Q: What is the target, and where does the binder sit?

A: It is a hemerythrin domain-containing protein from an unclassified Brevundimonas, possibly just one domain of it. The site is a largely helical surface mixing hydrophobic and charged side chains. All structures and binding outcomes here are computed, not measured.

Q: The target sequence is: MLDIHELRRQHRLIMIHATGLRGLGDMIKTRHDAEEARAAIKGIHRMLIEHLTLEDDHLYPALLAGPDSEVAAMAADCSEEMGGIRGAWVAYHDQWTAAAIAADPTRFSAATAGVIGALALRVERENTELYPAFEALARAPITARRAVG

The starting 64-residue minibinder is: QKLTRYQEFLIKALEELIEAHSSRFSPEEEEELEEILEEMKENPGEFEAAFENLFERATERARR

Backbone model:
Amino acid sequence: MLDIHELRRQHRLIMIHATGLRGLGDMIKTRHDAEEARAAIKGIHRMLIEHLTLEDDHLYPALLAGPDSEVAAMAADCSEEMGGIRGAWVAYHDQWTAAAIAADPTRFSAATAGVIGALALRVERENTELYPAFEALARAPITARRAVG
Amino acid sequence: QKLTRYQEFLIKALEELIEAHSSRFSPEEEEELEEILEEMKENPGEFEAAFENLFERATERARR
């Protein structure tokens, strides 16, 4: 069974790094700063892709197939609205090499704010709506879990 | 040991998280965050490895 407590912990670790990257992104002055930002992007990439894969493969399918139609609709809406975050992150990761960051730090800062903001919205919705719904599903009696309308 | 600029921002981010949300964490969660903060300050050269290790363990536990 997927352990939501550990997914929340992953959220905290990822968001600490994302916040640090956001701060550094506003202060790029030198090629060395750009190299630091690039290294941070690569570290976040590994954590984020694994986290999103767990959610996309396990969390969302369970909510979508679950017995509560209102929860399934919420999961579908969240998935549709946020379904581009993986693609947006990958595009951001692939675009912003150290050389690209150094060449246009202002555009880098704006792009960073956009992708981190989108991530933060997904994290907040998952922490406050989707994760509690999954926890409730895991605790429901077996007959309630099978009652699909 | 001298912190990188990124590490300075990470420390600030973690300090703000602990202060702003301390009532939302269990005692065990708060202790873990404080230990991460102290390790970042004491051993900045091992910073990425420490976070990666914590993340990998969280991934393994999440799938149990």

What does the double replacement R5H/E48S do to this binder?

A: It is predicted to weaken binding. Binder R5 forms a salt bridge with target D33 and a hydrogen bond to the M27 backbone, while E48 only grazes target R46. The variant has no reliable pose. A shorter, mostly neutral histidine probably suits D33 poorly, though the two replacements cannot be separated.

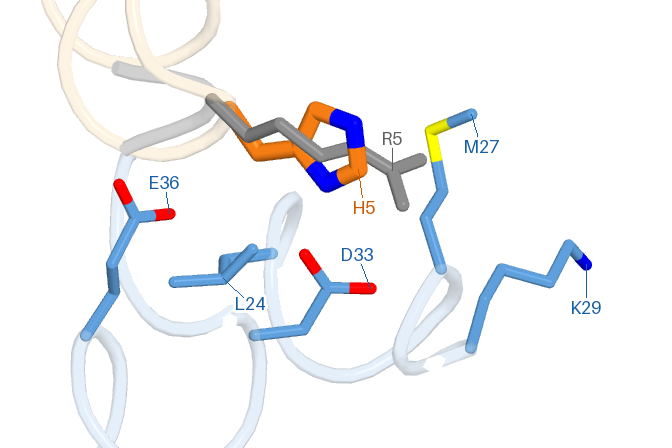
R5H near target M27, D33 and E36, with the old side chain gray, the new orange and target residues blue. Throughout, dashed lines are the polar contacts of just the one model drawn; the text goes by what most predictions agree on, which may be fewer bonds.

Q: What about R5K/F9Q?

A: Predicted affinity rises sharply, and this variant becomes the reference. K5 keeps the D33 salt bridge and gains packing on target L24, but loses the M27 hydrogen bond. Q9 covers target G20, G23 and M27 as F9 did, giving up L24. Binder T4 gains a hydrogen bond to target E36. Neither replacement can take the credit alone.

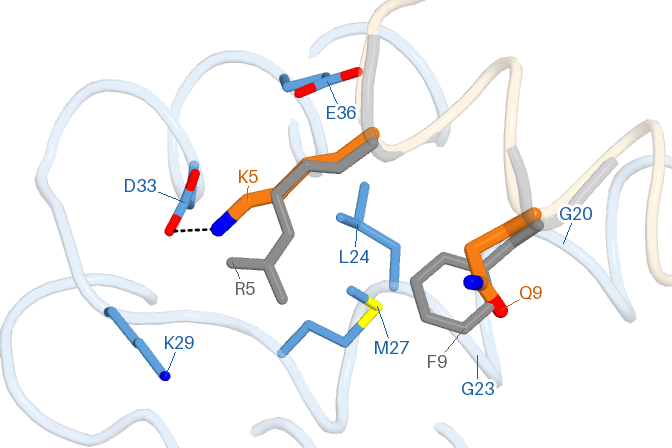
R5K/F9Q with target G20, G23, L24, M27 and D33.

Q: And E56K, in the binder's third helix?

A: It is predicted to be tolerated, with no clear gain, so the reference stays. Neither side chain touches the target consistently, which may be why reversing the charge matters little.

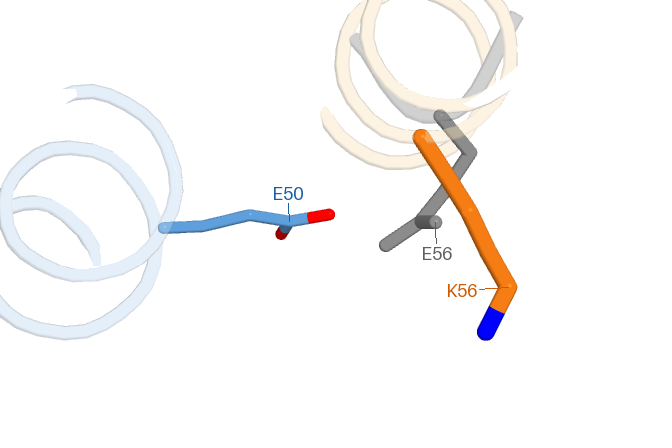
E56K near target E50.

Q: How does A13I/F47L fare?

A: The modelled interface deteriorates badly. Binder position 13 rests on target T19 before and after, position 47 makes no lasting contact, and T4 and Y6 lose contacts with target E36. Branched isoleucine may crowd the interface, or leucine may alter the binder's own packing; the pair leaves this unresolved.

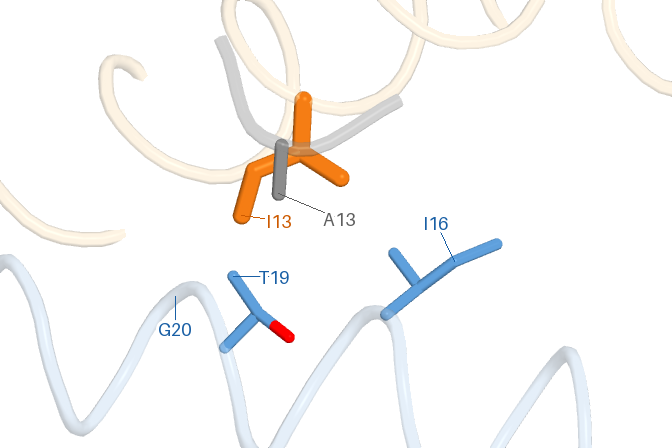
A13I beside target I16, T19 and G20.

Q: What happens with E32Y?

A: Predicted affinity falls. Binder E32, in the second helix, forms a salt bridge with target R9. Tyrosine lies against that arginine but cannot complement its charge, a likely cost in this pose.

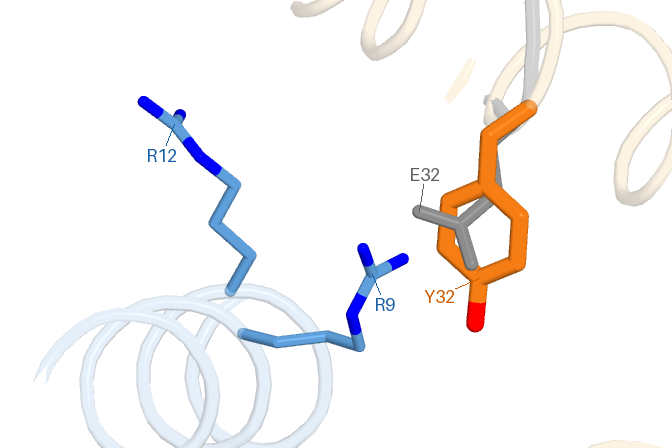
E32Y with target R9 and R12.

Q: And Q7M, in the first helix?

A: It is predicted to be very damaging. Binder Q7 only brushes target E36, yet methionine leaves no dependable pose. So faint a contact does not explain the loss.

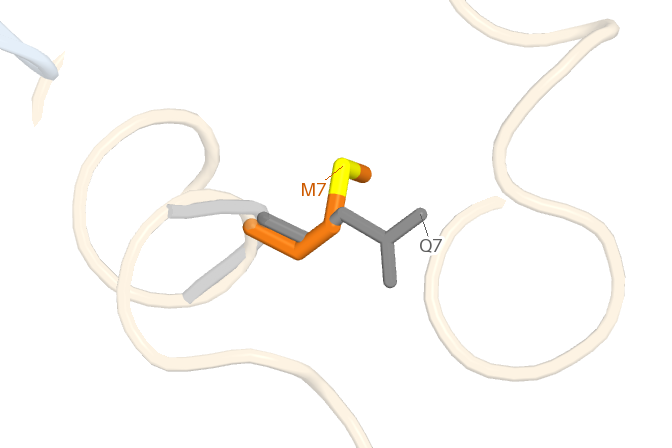
Q7M, with no target residue close enough to show.

Q: What does L17M do?

A: It is predicted to strengthen binding and joins the reference. Both side chains pack on target I16, but the pose shifts, perhaps helped by methionine's flexibility. Binder K5 regains its hydrogen bond to the M27 backbone, and A13 reaches I16. The salt bridges from binder E29 and E32 to target R12 and R9 disappear, so they seem dispensable in this new arrangement.

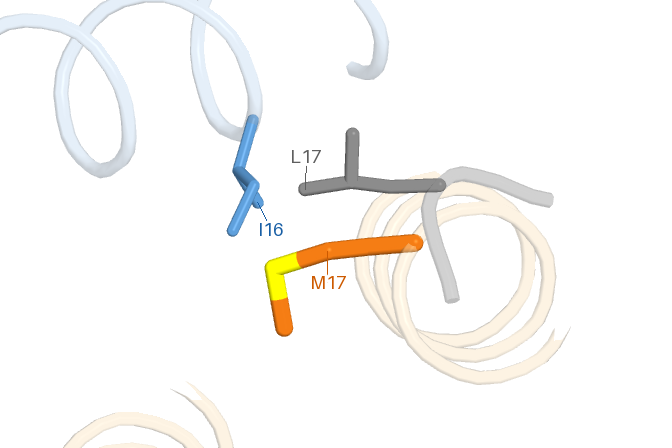
L17M against target I16.

Q: What about E28D?

A: Predicted affinity is essentially unchanged, and the replacement is not kept. This second-helix position keeps its charge and has no stable target contact either way.

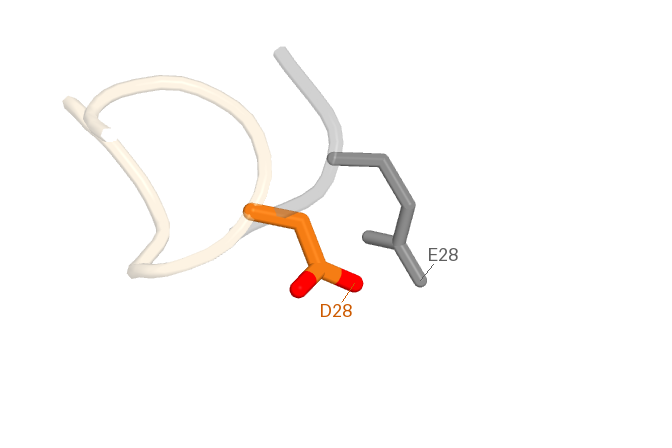
E28D, with no target residue near enough to draw.

Q: How about F55N/E56G?

A: The pair is predicted to weaken binding greatly. Binder F55 spreads across target R9, R12, L13 and I16, whereas the small, polar asparagine only skims the arginines. G56 loses a marginal touch on R9, and K5 loses its M27 hydrogen bond. Lost hydrophobic packing is a plausible cause, but glycine may also loosen the helix.

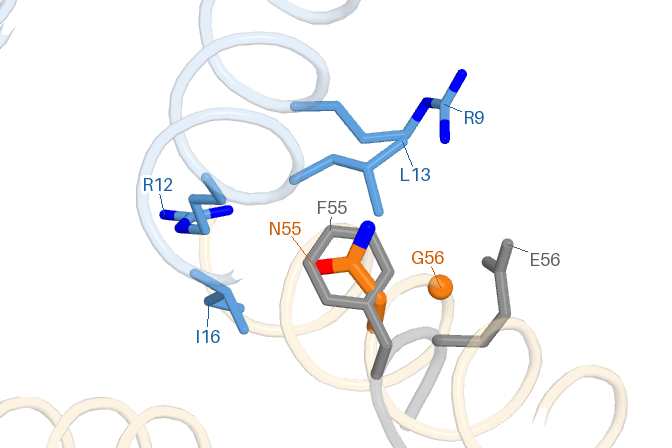
F55N/E56G near target R9, R12, L13 and I16.

Q: What follows from K5E?

A: Predicted affinity falls steeply. Binder K5 pairs with target D33, packs on L24 and hydrogen-bonds to the M27 backbone. With glutamate, no convincing pose emerges, probably because a negative charge now faces the acidic D33 and E36.

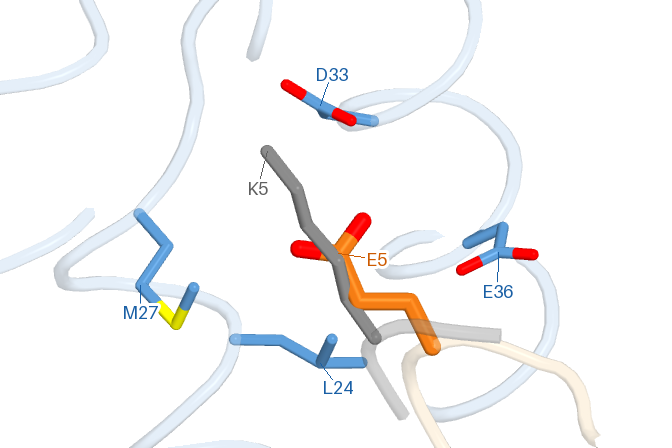
K5E with target L24, M27, D33 and E36.

Q: And Q9G?

A: The modelled interface deteriorates markedly. Binder Q9 covers target G20, G23 and M27, while glycine scarcely reaches G20. The pose shifts, and binder K5 and Y6 each lose a hydrogen bond; salt bridges gained elsewhere do not compensate. The target's glycines leave a shallow patch that seems to need a side chain to fill it.

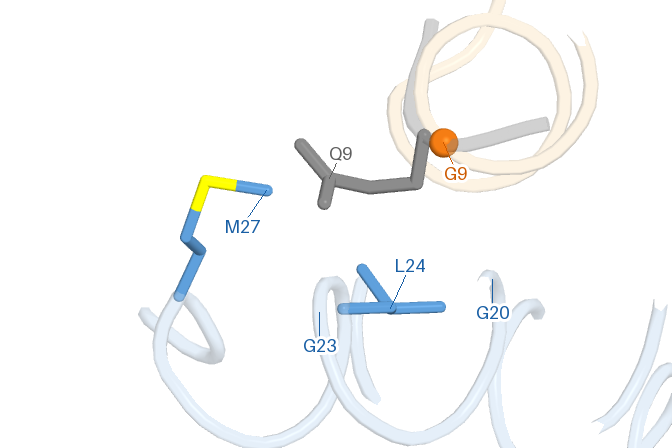
Q9G facing target G20, G23, L24 and M27.

Q: What does F51M bring?

A: It is predicted to be strongly damaging. Binder F51 packs on target L13, I16 and H17, and methionine retains only H17. Contacts from binder K5 to M27 and F55 to R9 also go. A broad, rigid ring appears to cover this patch better than a slender chain.

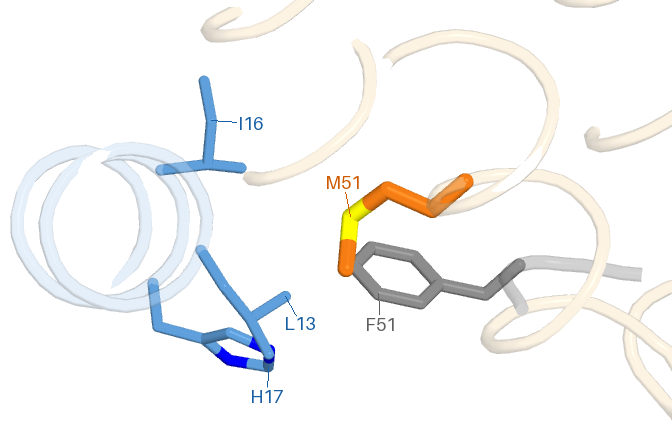
F51M beside target L13, I16 and H17.

Q: And T4R, in the loop before the first helix?

A: Predicted affinity falls a long way. Binder T4 packs on target E36 and hydrogen-bonds to it, while the arginine variant has no credible pose. Although its charge complements E36, arginine may be too long here, and it cannot cap the start of a helix as threonine can.

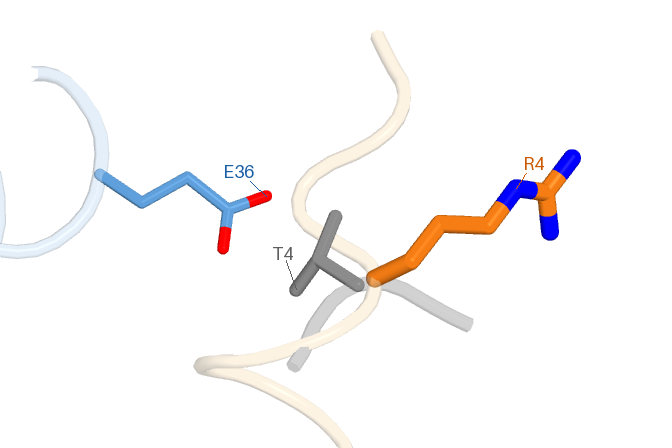
T4R next to target E36.

Q: What about A62L?

A: It is predicted to be advantageous and is carried into the reference. Binder A62 has no persistent target contact, but leucine reaches target R12, probably lying along the arginine's hydrocarbon stem. T4 loses some packing on E36 but keeps its hydrogen bond.

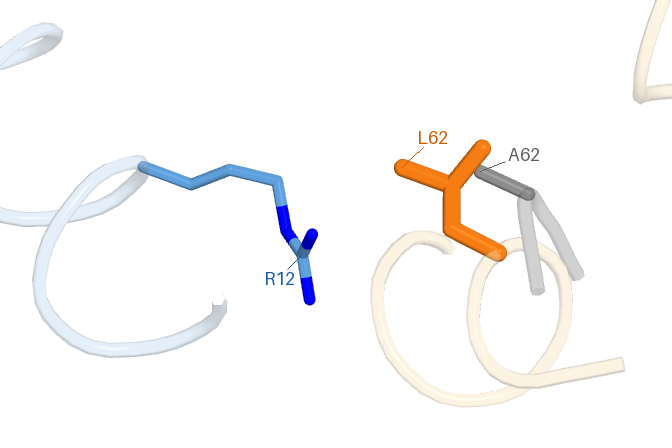
A62L alongside target R12.

Q: How does E56D compare?

A: Predicted affinity holds about level, and the reference keeps E56. Neither acid engages the target steadily, in keeping with the earlier tolerance of lysine here.

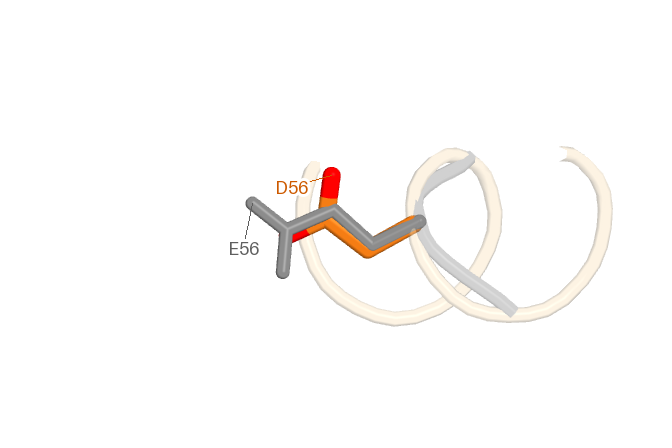
E56D, with no target residue within drawing range.

Q: What is the effect of Y6F?

A: It is predicted to weaken binding severely. Binder Y6 hydrogen-bonds to target H17, including its backbone, and packs on G20, L21, L24, E36 and A40. Phenylalanine keeps only G20, L24 and A40, and neighboring K5 and Q9 lose contacts with M27. Since only the hydroxyl is removed, that group likely anchors the ring and helps position the helix.

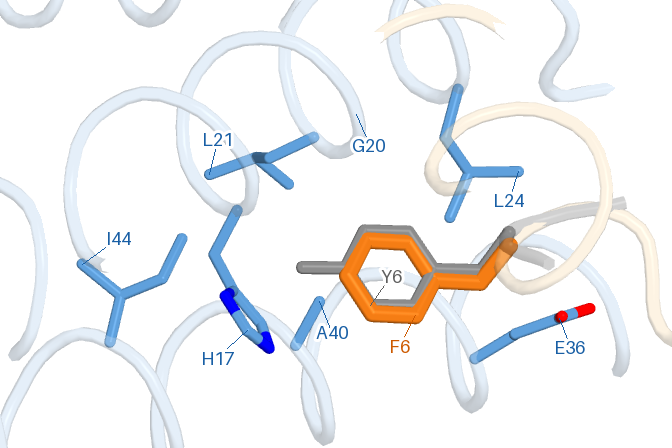
Y6F among target H17, G20, L21, L24, E36 and A40.

Q: And L54A?

A: Predicted affinity falls. Neither side chain contacts the target steadily, yet packing is lost between binder L14 and target I16, F51 and L13, and K5 and M27. L54 may brace the binder's helices from within.

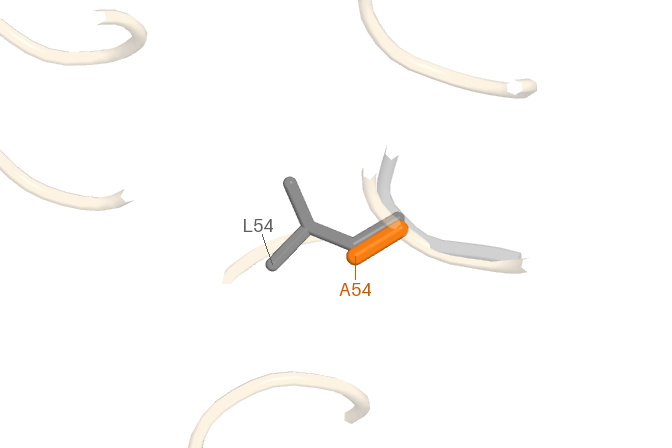
L54A, with no target residue close enough to appear.

Q: What about Y6W?

A: The modelled interface deteriorates drastically. In place of tyrosine's hydrogen bonds to target H17 and its extensive packing, tryptophan gives no trustworthy pose. Its larger ring system probably fits poorly and, like phenylalanine, lacks the hydroxyl.

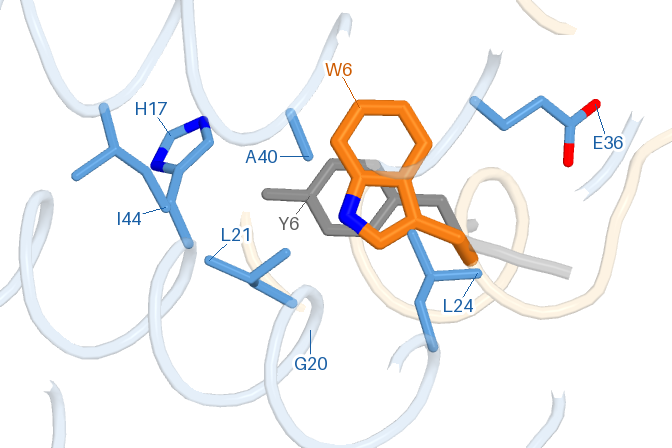
Y6W among target H17, G20, L21, L24, E36 and A40.

Q: Which design comes out best?

A: The one carrying R5K/F9Q/L17M/A62L. Its modelled interface is confident, and its predicted binding is far stronger than at the start.

Its sequence is: QKLTKYQEQLIKALEEMIEAHSSRFSPEEEEELEEILEEMKENPGEFEAAFENLFERATERLRR

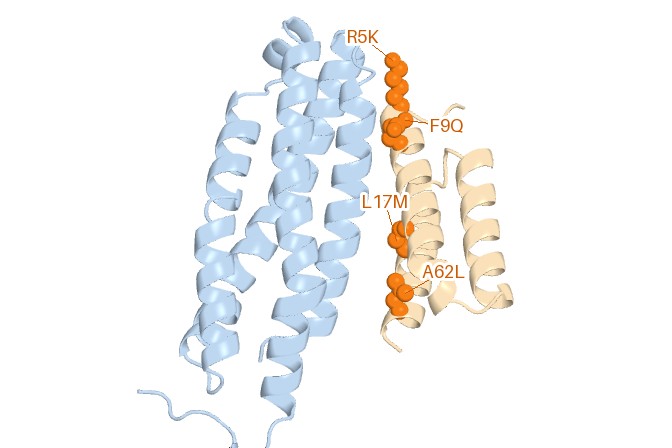
The final complex, target pale blue and binder pale orange, with side chains that differ from the start as orange spheres.

Q: What does this target want from a binder?

A: The predictions favor a tight cluster at the start of the binder's first helix: a small hydrogen-bonding threonine at 4 for target E36, a positive lysine at 5 for D33 and the M27 backbone, tyrosine at 6 for H17, and a side chain such as glutamine at 9 over G20 and G23.

They also favor hydrophobic cover around target L13 and I16, supplied by binder L10, A13, L14, F51 and F55, with leucine at 62 reaching R12. Methionine is preferred to leucine at 17, though it has no steady contact in the final model. Q7 and L54 are worth keeping despite little direct contact, while positions 28 and 56 accept the charged alternatives tried.

The predictions argue against arginine at 4, negative charge at 5, other aromatics at 6, glycine at 9 and methionine at 51. Enlarging A13 or shrinking F55 also looks risky, although each is seen only alongside another replacement.